Tuning an antibody Fv against YdaF

The starting design is an antibody Fv modelled against a helix and a neighbouring strand of YdaF, a putative ribosomal N-acetyltransferase from Actinomycetes. Every structure and binding change here comes from computation, not measurement.

Target (possibly one domain): MTRASRKLIDWAFGVRGMHRVEWLASSANKRSVAVAERLGMTREGVLREAYPYRGKRHDEEIWAVLAPEWRKRQG

Starting design: VH: QVQLVQSGAEVKKPGASVKVSCKASGYDDSFNMIHWVRQAPGQRLEWMGDIFTDTGDTGYNQKFKGRVTITRDTSASTAYMELSSLRSEDTAVYYCARDEPEPRESWGQGTLVTVSS VL: DIVMTQSPLSLPVTPGEPASISCRSRQSPQEEIRLHYKAWYLQKPGQSPQLLIYKISSRVSGVPDRFSGSGSGTDFTLKISRVEAEDVGVYYCFQLQFFQLTFGGGTKLEIK

Predicted starting complex, target first:
Amino acid sequence: MTRASRKLIDWAFGVRGMHRVEWLASSANKRSVAVAERLGMTREGVLREAYPYRGKRHDEEIWAVLAPEWRKRQG
Amino acid sequence: QVQLVQSGAEVKKPGASVKVSCKASGYDDSFNMIHWVRQAPGQRLEWMGDIFTDTGDTGYNQKFKGRVTITRDTSASTAYMELSSLRSEDTAVYYCARDEPEPRESWGQGTLVTVSS
Amino acid sequence: DIVMTQSPLSLPVTPGEPASISCRSRQSPQEEIRLHYKAWYLQKPGQSPQLLIYKISSRVSGVPDRFSGSGSGTDFTLKISRVEAEDVGVYYCFQLQFFQLTFGGGTKLEIK
């Protein structure tokens, strides 16, 4: 999460030729969810109590961006 | 295609550090990532970490947390991998590899690092 | 951690016969960017690894069409329709996930 996420996504699409990049976050991690939003990702689902952390279970959110969507945002 | 030339073999004692260089030649590419991968004798390839050569942004395998440092010198077109607190288990061939737009990849020739007392 | 299980570990093959190498991946839950990129590398004796198949089934330019890749979900396979002497070496499956580069344990292909 602390790496320059935009740079990593640019690399995944531009160098590795991928079509889809996913972002997984606990719903309780507001900063992580906000990053997905700022990157222009789409939330595709919420998996109830799928994310175990310190003896508790949290919801897991699945966000994604597709290569055509990413290219449009970059210009 | 970019050529990657690595520094020569090294022999080190346990507890020391080693710094392997990887010099790139060829066309400039601002999206290149240099990966460092090692291979102990008879073992699988093991990713250590990588660096974006234009920004210096790095990522590391948690297995090596605190022991590996990857840097670069853009004026010399060279990336470096330094591994500290060496152990006999770190005896391996260390490779650098550069991604290019698919399907091309460039790999260095490998650098043998031997750790023995 | 991501665990890659590759089989077989040793693959002696009579020239002209087919070969098949399988790879399965496992992962623990993590909060991070997730990618789905799978590939195969060949390391010939005394050489650096080289990319053979990328994005599951695409051959690198110059790779003979007797090599093919396939896969679904967590399983993917490399097949050689007719093994030749030049095919000897160690084959590694590869996965890029969570920006971690993970290699399988390797399959040593030998002519018997």

Binder residues are marked HC (heavy chain) or LC (light chain), numbered sequentially along each chain; unmarked residues are the target's. The HC loops cover the helix around Lys7 and Trp11, with acidic side chains meeting Arg3, Lys7 and Arg16. CDR-L1 runs along the strand from Val21 to Ser26, while CDR-L3 touches both helix and strand. Each mutant is made from the running best and compared with it.

Problem: What does HC p.Phe52Arg do to predicted affinity?

Solution: Leaves it about the same, so the running best stands. This CDR-H2 phenylalanine lies against Arg3, Lys7, Leu8 and Trp11. Arginine keeps only Lys7 of these but forms a salt bridge with Asp10, perhaps offsetting the lost packing.

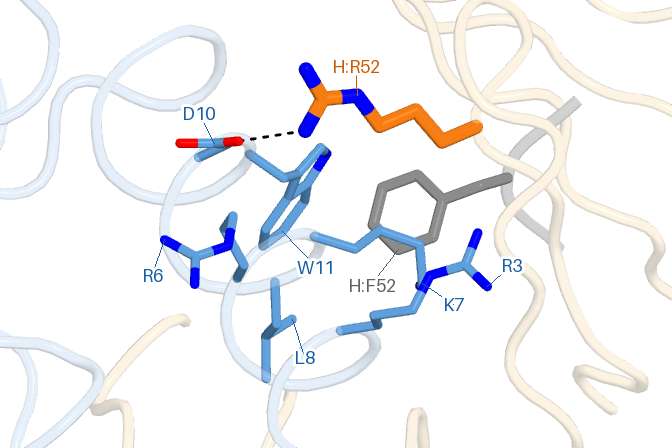
HC p.Phe52Arg near Lys7, Asp10 and Trp11, with the old side chain gray, the new orange and target residues blue. Throughout, dashed lines are the polar contacts of just the one model drawn; the description keeps to bonds found in a majority of the models.

Problem: Would swapping in LC p.Glu31Ser improve the design?

Solution: No, a predicted setback. This CDR-L1 glutamate hydrogen-bonds to Asn29 and the Ser26 backbone. Serine keeps the backbone bond but loses Asn29 and Tyr51, probably because it is too short.

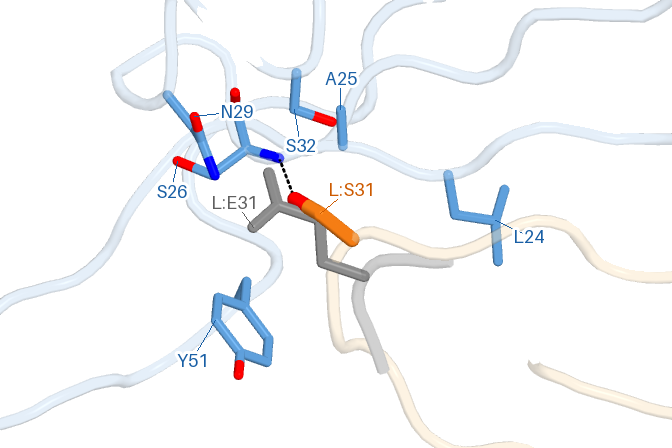
LC p.Glu31Ser beside Ser26, Asn29 and Tyr51.

Problem: Does HC p.Glu105Arg/LC p.Gln30Met/LC p.Leu96Val strengthen, weaken or preserve binding?

Solution: Weakens it greatly, by this estimate, and no reliable pose emerges. Originally HC Glu105 pairs with Arg16, LC Gln30 grazes the target and LC Leu96 rests on Trp11. Charge reversal beside Arg16 is a plausible culprit, but is not tested alone.

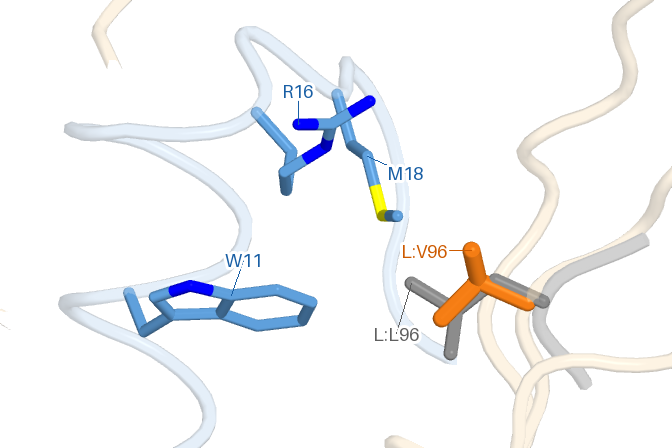
LC p.Leu96Val with Trp11, Arg16 and Met18.

Problem: How does LC p.Glu31Pro affect affinity?

Solution: Reduces it, in the prediction, and leaves the pose uncertain. Proline's side chain cannot replace glutamate's hydrogen bonds and may also constrain the loop.

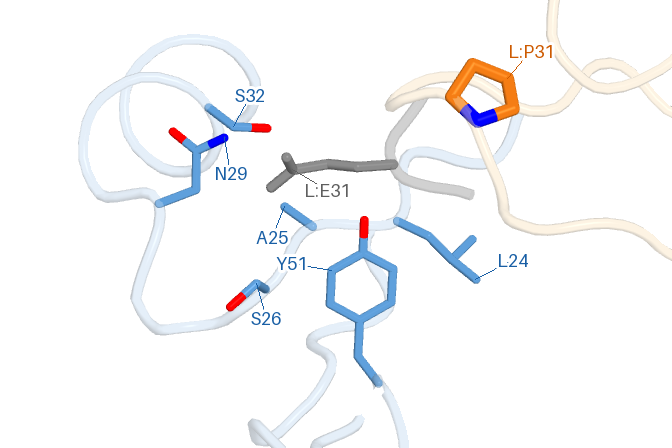
LC p.Glu31Pro near Ala25, Ser26 and Asn29.

Problem: Is LC p.Glu32Gly a step up from the running best?

Solution: Yes, a predicted improvement, and it is carried forward. Both residues make a backbone hydrogen bond with Leu24, so the glutamate side chain looks dispensable. Glycine may let the loop settle, and LC Pro29 now reaches Tyr51.

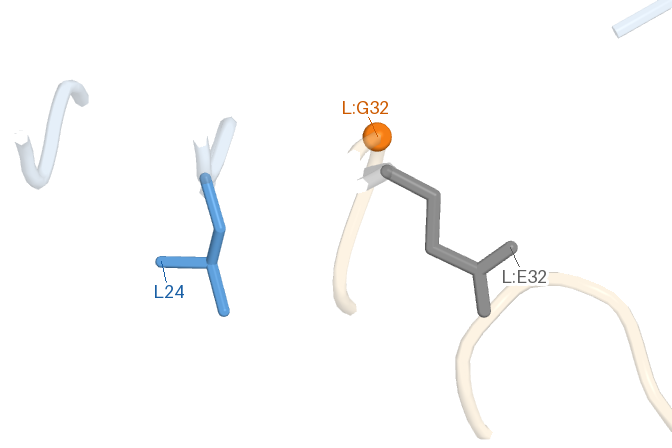
LC p.Glu32Gly next to Leu24.

Problem: What is the best estimate for LC p.Tyr37Gln?

Solution: Weaker predicted binding. In the running best, this CDR-L1 tyrosine lies against Arg16 and Met18 and hydrogen-bonds to Arg16. Glutamine touches both but loses the bond, suggesting that polarity alone is insufficient.

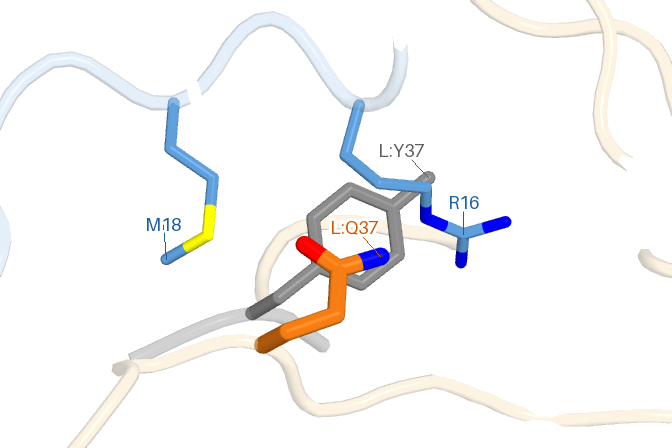
LC p.Tyr37Gln beside Arg16 and Met18.

Problem: What does HC p.Ile51Leu do to affinity?

Solution: Leaves it about level in the model, and it is not kept. Neither side chain at this CDR-H2 position makes lasting contact with the target.

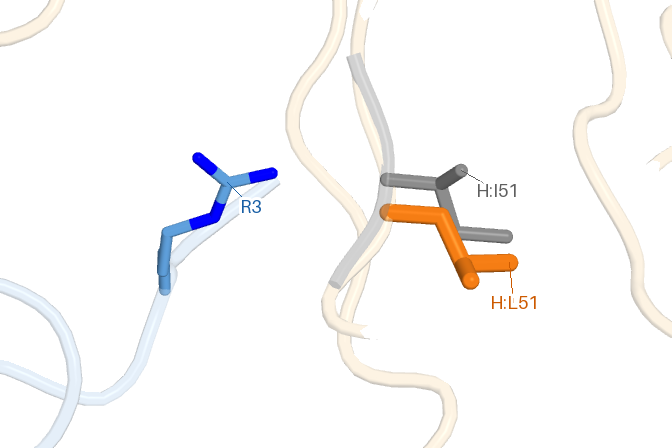
HC p.Ile51Leu, shown with Arg3.

Problem: Would LC p.Glu31Arg make a better binder?

Solution: No, a computed setback. Arginine finds a salt bridge with Glu60 but gives up the Ser26 and Asn29 hydrogen bonds, apparently the more valuable contacts.

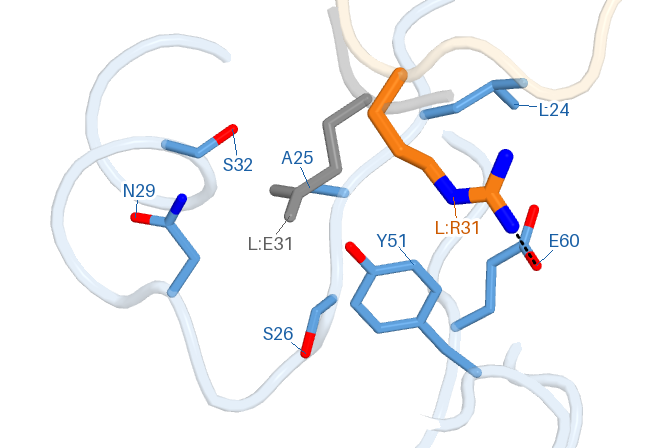
LC p.Glu31Arg with Ser26, Asn29 and Glu60.

Problem: Does LC p.Tyr37Arg strengthen, weaken or preserve binding?

Solution: Weakens it sharply, by this estimate. The hydrogen bond to Arg16 gives way to two positive charges close together, which probably repel.

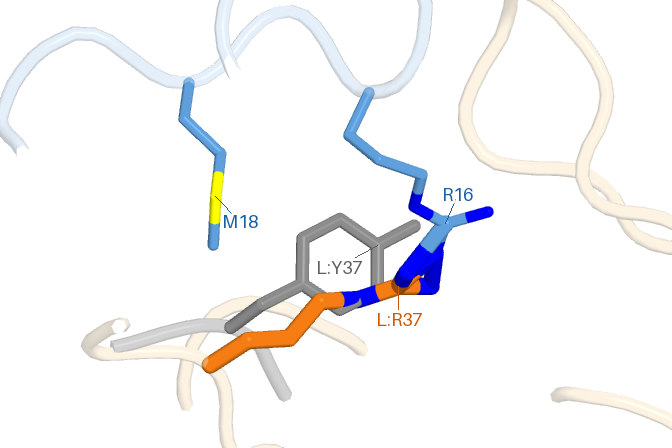
LC p.Tyr37Arg near Arg16 and Met18.

Problem: What happens to affinity with LC p.Phe99Tyr?

Solution: It is predicted to rise, making this the running best. The CDR-L3 ring stays on Leu8, loses Trp11 and gains no hydrogen bond to the target, so the contacts leave the gain unexplained.

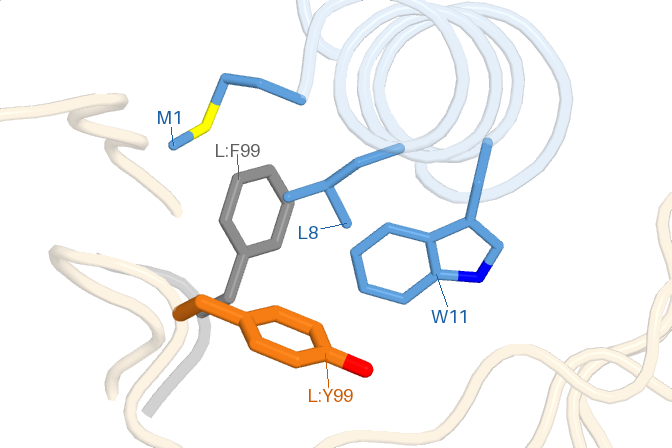
LC p.Phe99Tyr with Met1, Leu8 and Trp11.

Problem: Would HC p.Phe31Asp/HC p.Asp99Gln/LC p.His36Met improve on the running best?

Solution: No, a setback in the model. HC Asp31 loses the ring's contact with Val15. HC Gln99 forfeits the Trp11 hydrogen bond and Arg16 salt bridge, and LC Met36 drops the hydrogen bond to Glu22. Any of these could contribute.

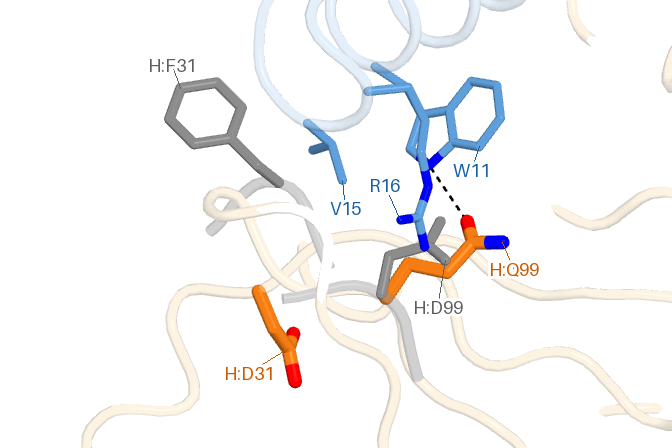
HC p.Asp99Gln/HC p.Phe31Asp around Trp11, Val15 and Arg16.

Problem: How does binding fare with HC p.Asp99Tyr/LC p.Ile33Phe/LC p.Tyr37Leu?

Solution: Much weaker, by this estimate. LC Phe33 keeps isoleucine's hydrophobic partners and adds Leu39. HC Tyr99 and LC Leu37 still touch Trp11 and Arg16, but the hydrogen bonds and salt bridge from these positions vanish. That may be the cost, though no mutation is isolated.

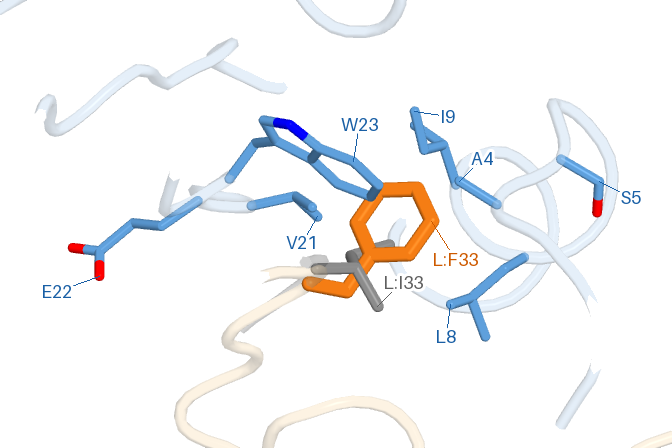
LC p.Ile33Phe among Leu8, Ile9, Val21 and Trp23.

Problem: What does HC p.Met33Phe/HC p.Asp57Leu/LC p.Leu96Phe do to affinity?

Solution: Raises it, in the prediction, and all three are kept. Both new rings retain Trp11 and add Leu8, though LC Phe96 leaves Met18. HC Leu57 rests against Arg3, with which the aspartate no longer held a steady contact. Fuller nonpolar cover of the helix may explain the gain, but the credit cannot be divided.

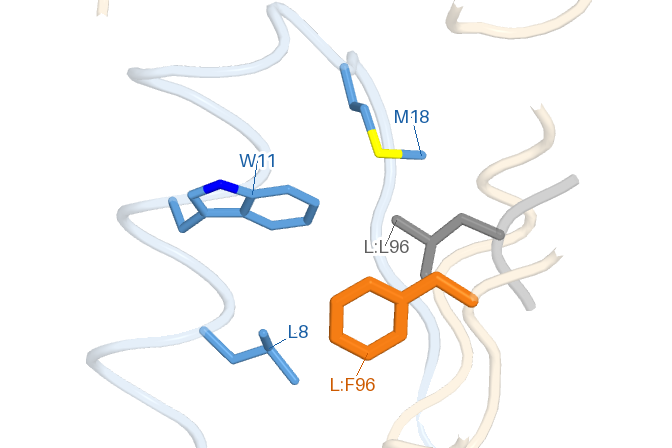
LC p.Leu96Phe with Leu8, Trp11 and Met18.

Problem: Would swapping in LC p.Tyr37Asp help?

Solution: No, a predicted setback. Aspartate replaces tyrosine's hydrogen bond and packing on Arg16 with a salt bridge, but HC Asp99 loses its own bridge to that residue. The two acids may compete.

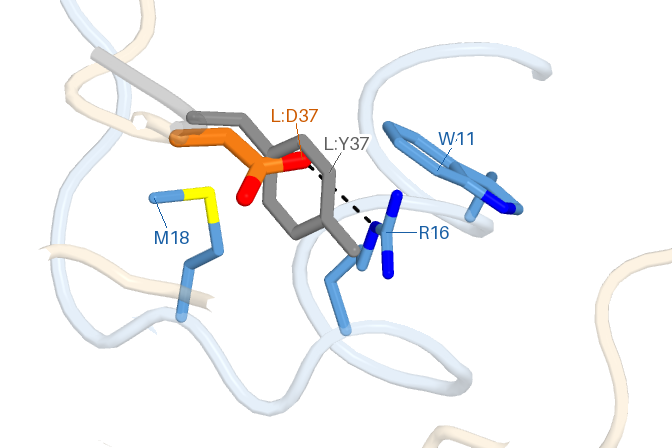
LC p.Tyr37Asp near Trp11, Arg16 and Met18.

Problem: On the current running best, does LC p.Glu31Pro strengthen, weaken or preserve binding?

Solution: Weakens it, by this estimate. Proline only brushes Leu24 and Ser32, and the Ser26 and Asn29 hydrogen bonds are gone, again suggesting that they matter.

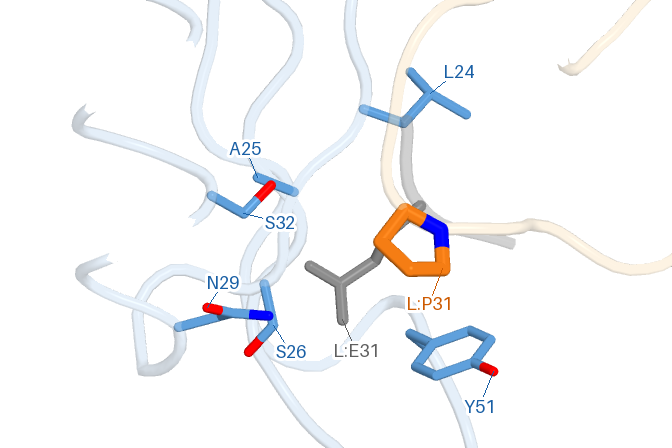
LC p.Glu31Pro with Leu24, Ser26, Asn29 and Ser32.

Problem: How does HC p.Phe52Tyr/LC p.Gly32Ala/LC p.Ile33Tyr affect affinity?

Solution: Reduces it greatly in the model, with no dependable pose to inspect. The original residues meet Lys7 and Leu8, the Leu24 backbone, and the hydrophobic patch around Val21 and Trp23, respectively. Every replacement is larger, so crowding is possible, but the cause is unresolved.

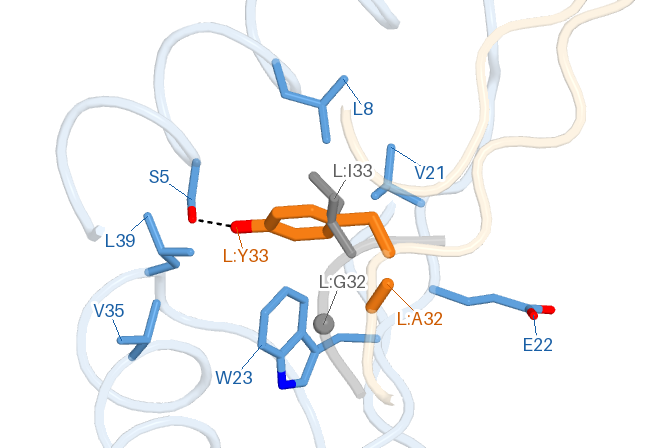
LC p.Ile33Tyr/LC p.Gly32Ala near Leu8, Val21 and Trp23.

Problem: Would LC p.Pro29Leu improve the design?

Solution: No, it is predicted to be a lateral change, and proline stays. This CDR-L1 position trades Tyr51 and Pro52 for Leu24, Ala50 and Glu60, apparently an even exchange.

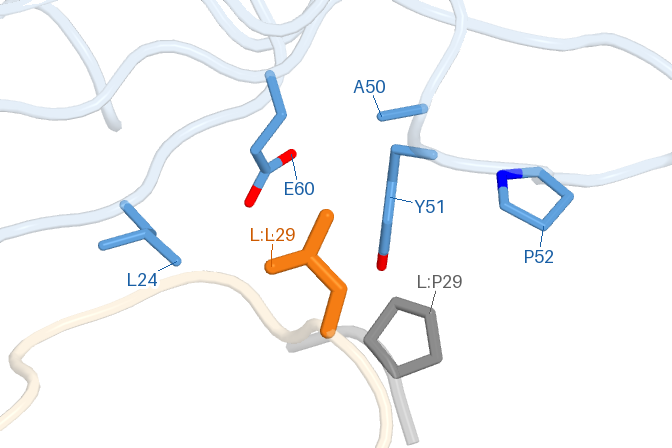
LC p.Pro29Leu with Leu24, Tyr51, Pro52 and Glu60.

Problem: What is the best estimate for LC p.Leu35Ile?

Solution: Stronger predicted binding, and the mutation is kept. This CDR-L1 side chain stays on Val21 and shifts from Leu8 to Ala12. Isoleucine branches nearer the backbone, which may fit better between helix and strand.

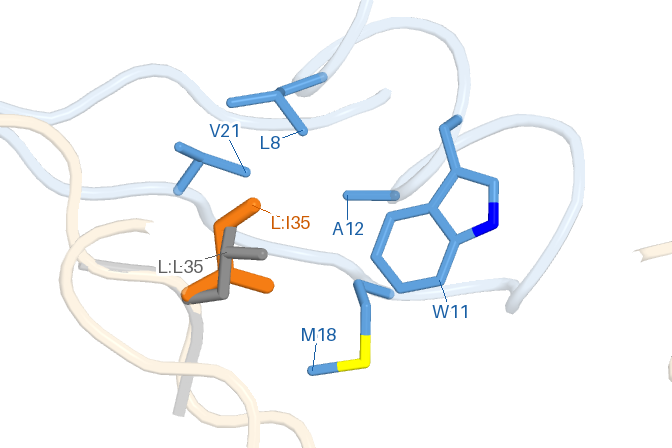
LC p.Leu35Ile among Leu8, Ala12 and Val21.

That mutant is the best overall, with a confidently modelled interface and far better predicted binding than the start. It carries HC p.Met33Phe/HC p.Asp57Leu and LC p.Glu32Gly/LC p.Leu35Ile/LC p.Leu96Phe/LC p.Phe99Tyr.

Final design: VH: QVQLVQSGAEVKKPGASVKVSCKASGYDDSFNFIHWVRQAPGQRLEWMGDIFTDTGLTGYNQKFKGRVTITRDTSASTAYMELSSLRSEDTAVYYCARDEPEPRESWGQGTLVTVSS VL: DIVMTQSPLSLPVTPGEPASISCRSRQSPQEGIRIHYKAWYLQKPGQSPQLLIYKISSRVSGVPDRFSGSGSGTDFTLKISRVEAEDVGVYYCFQFQFYQLTFGGGTKLEIK

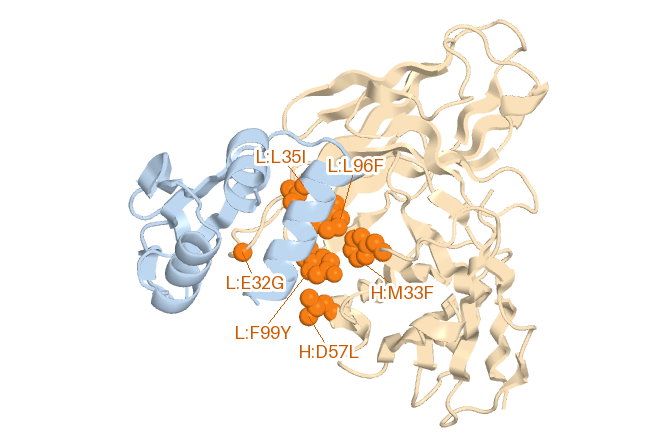
The final complex, target pale blue and binder pale orange, with side chains that differ from the start as orange spheres.

For this target, the predictions favor aromatic cover over Leu8 and Trp11, supplied by HC Phe33, HC Phe52, LC Phe96 and LC Tyr99, although HC position 52 also tolerates arginine. Between helix and strand they favor branched hydrophobic residues, LC Ile33 and LC Ile35. Along the strand, LC Gly32 and LC Arg34 pair with the backbone of Leu24 and Glu22.

The favored polar partners are specific: LC Glu31 for Ser26 and Asn29, and LC Tyr37 with the acids HC Asp99 and HC Glu105 for Arg16. The predictions argue against placing positive charge beside Arg16, and against giving up the hydrogen bonds of LC Glu31 or LC Tyr37, even in exchange for a new salt bridge.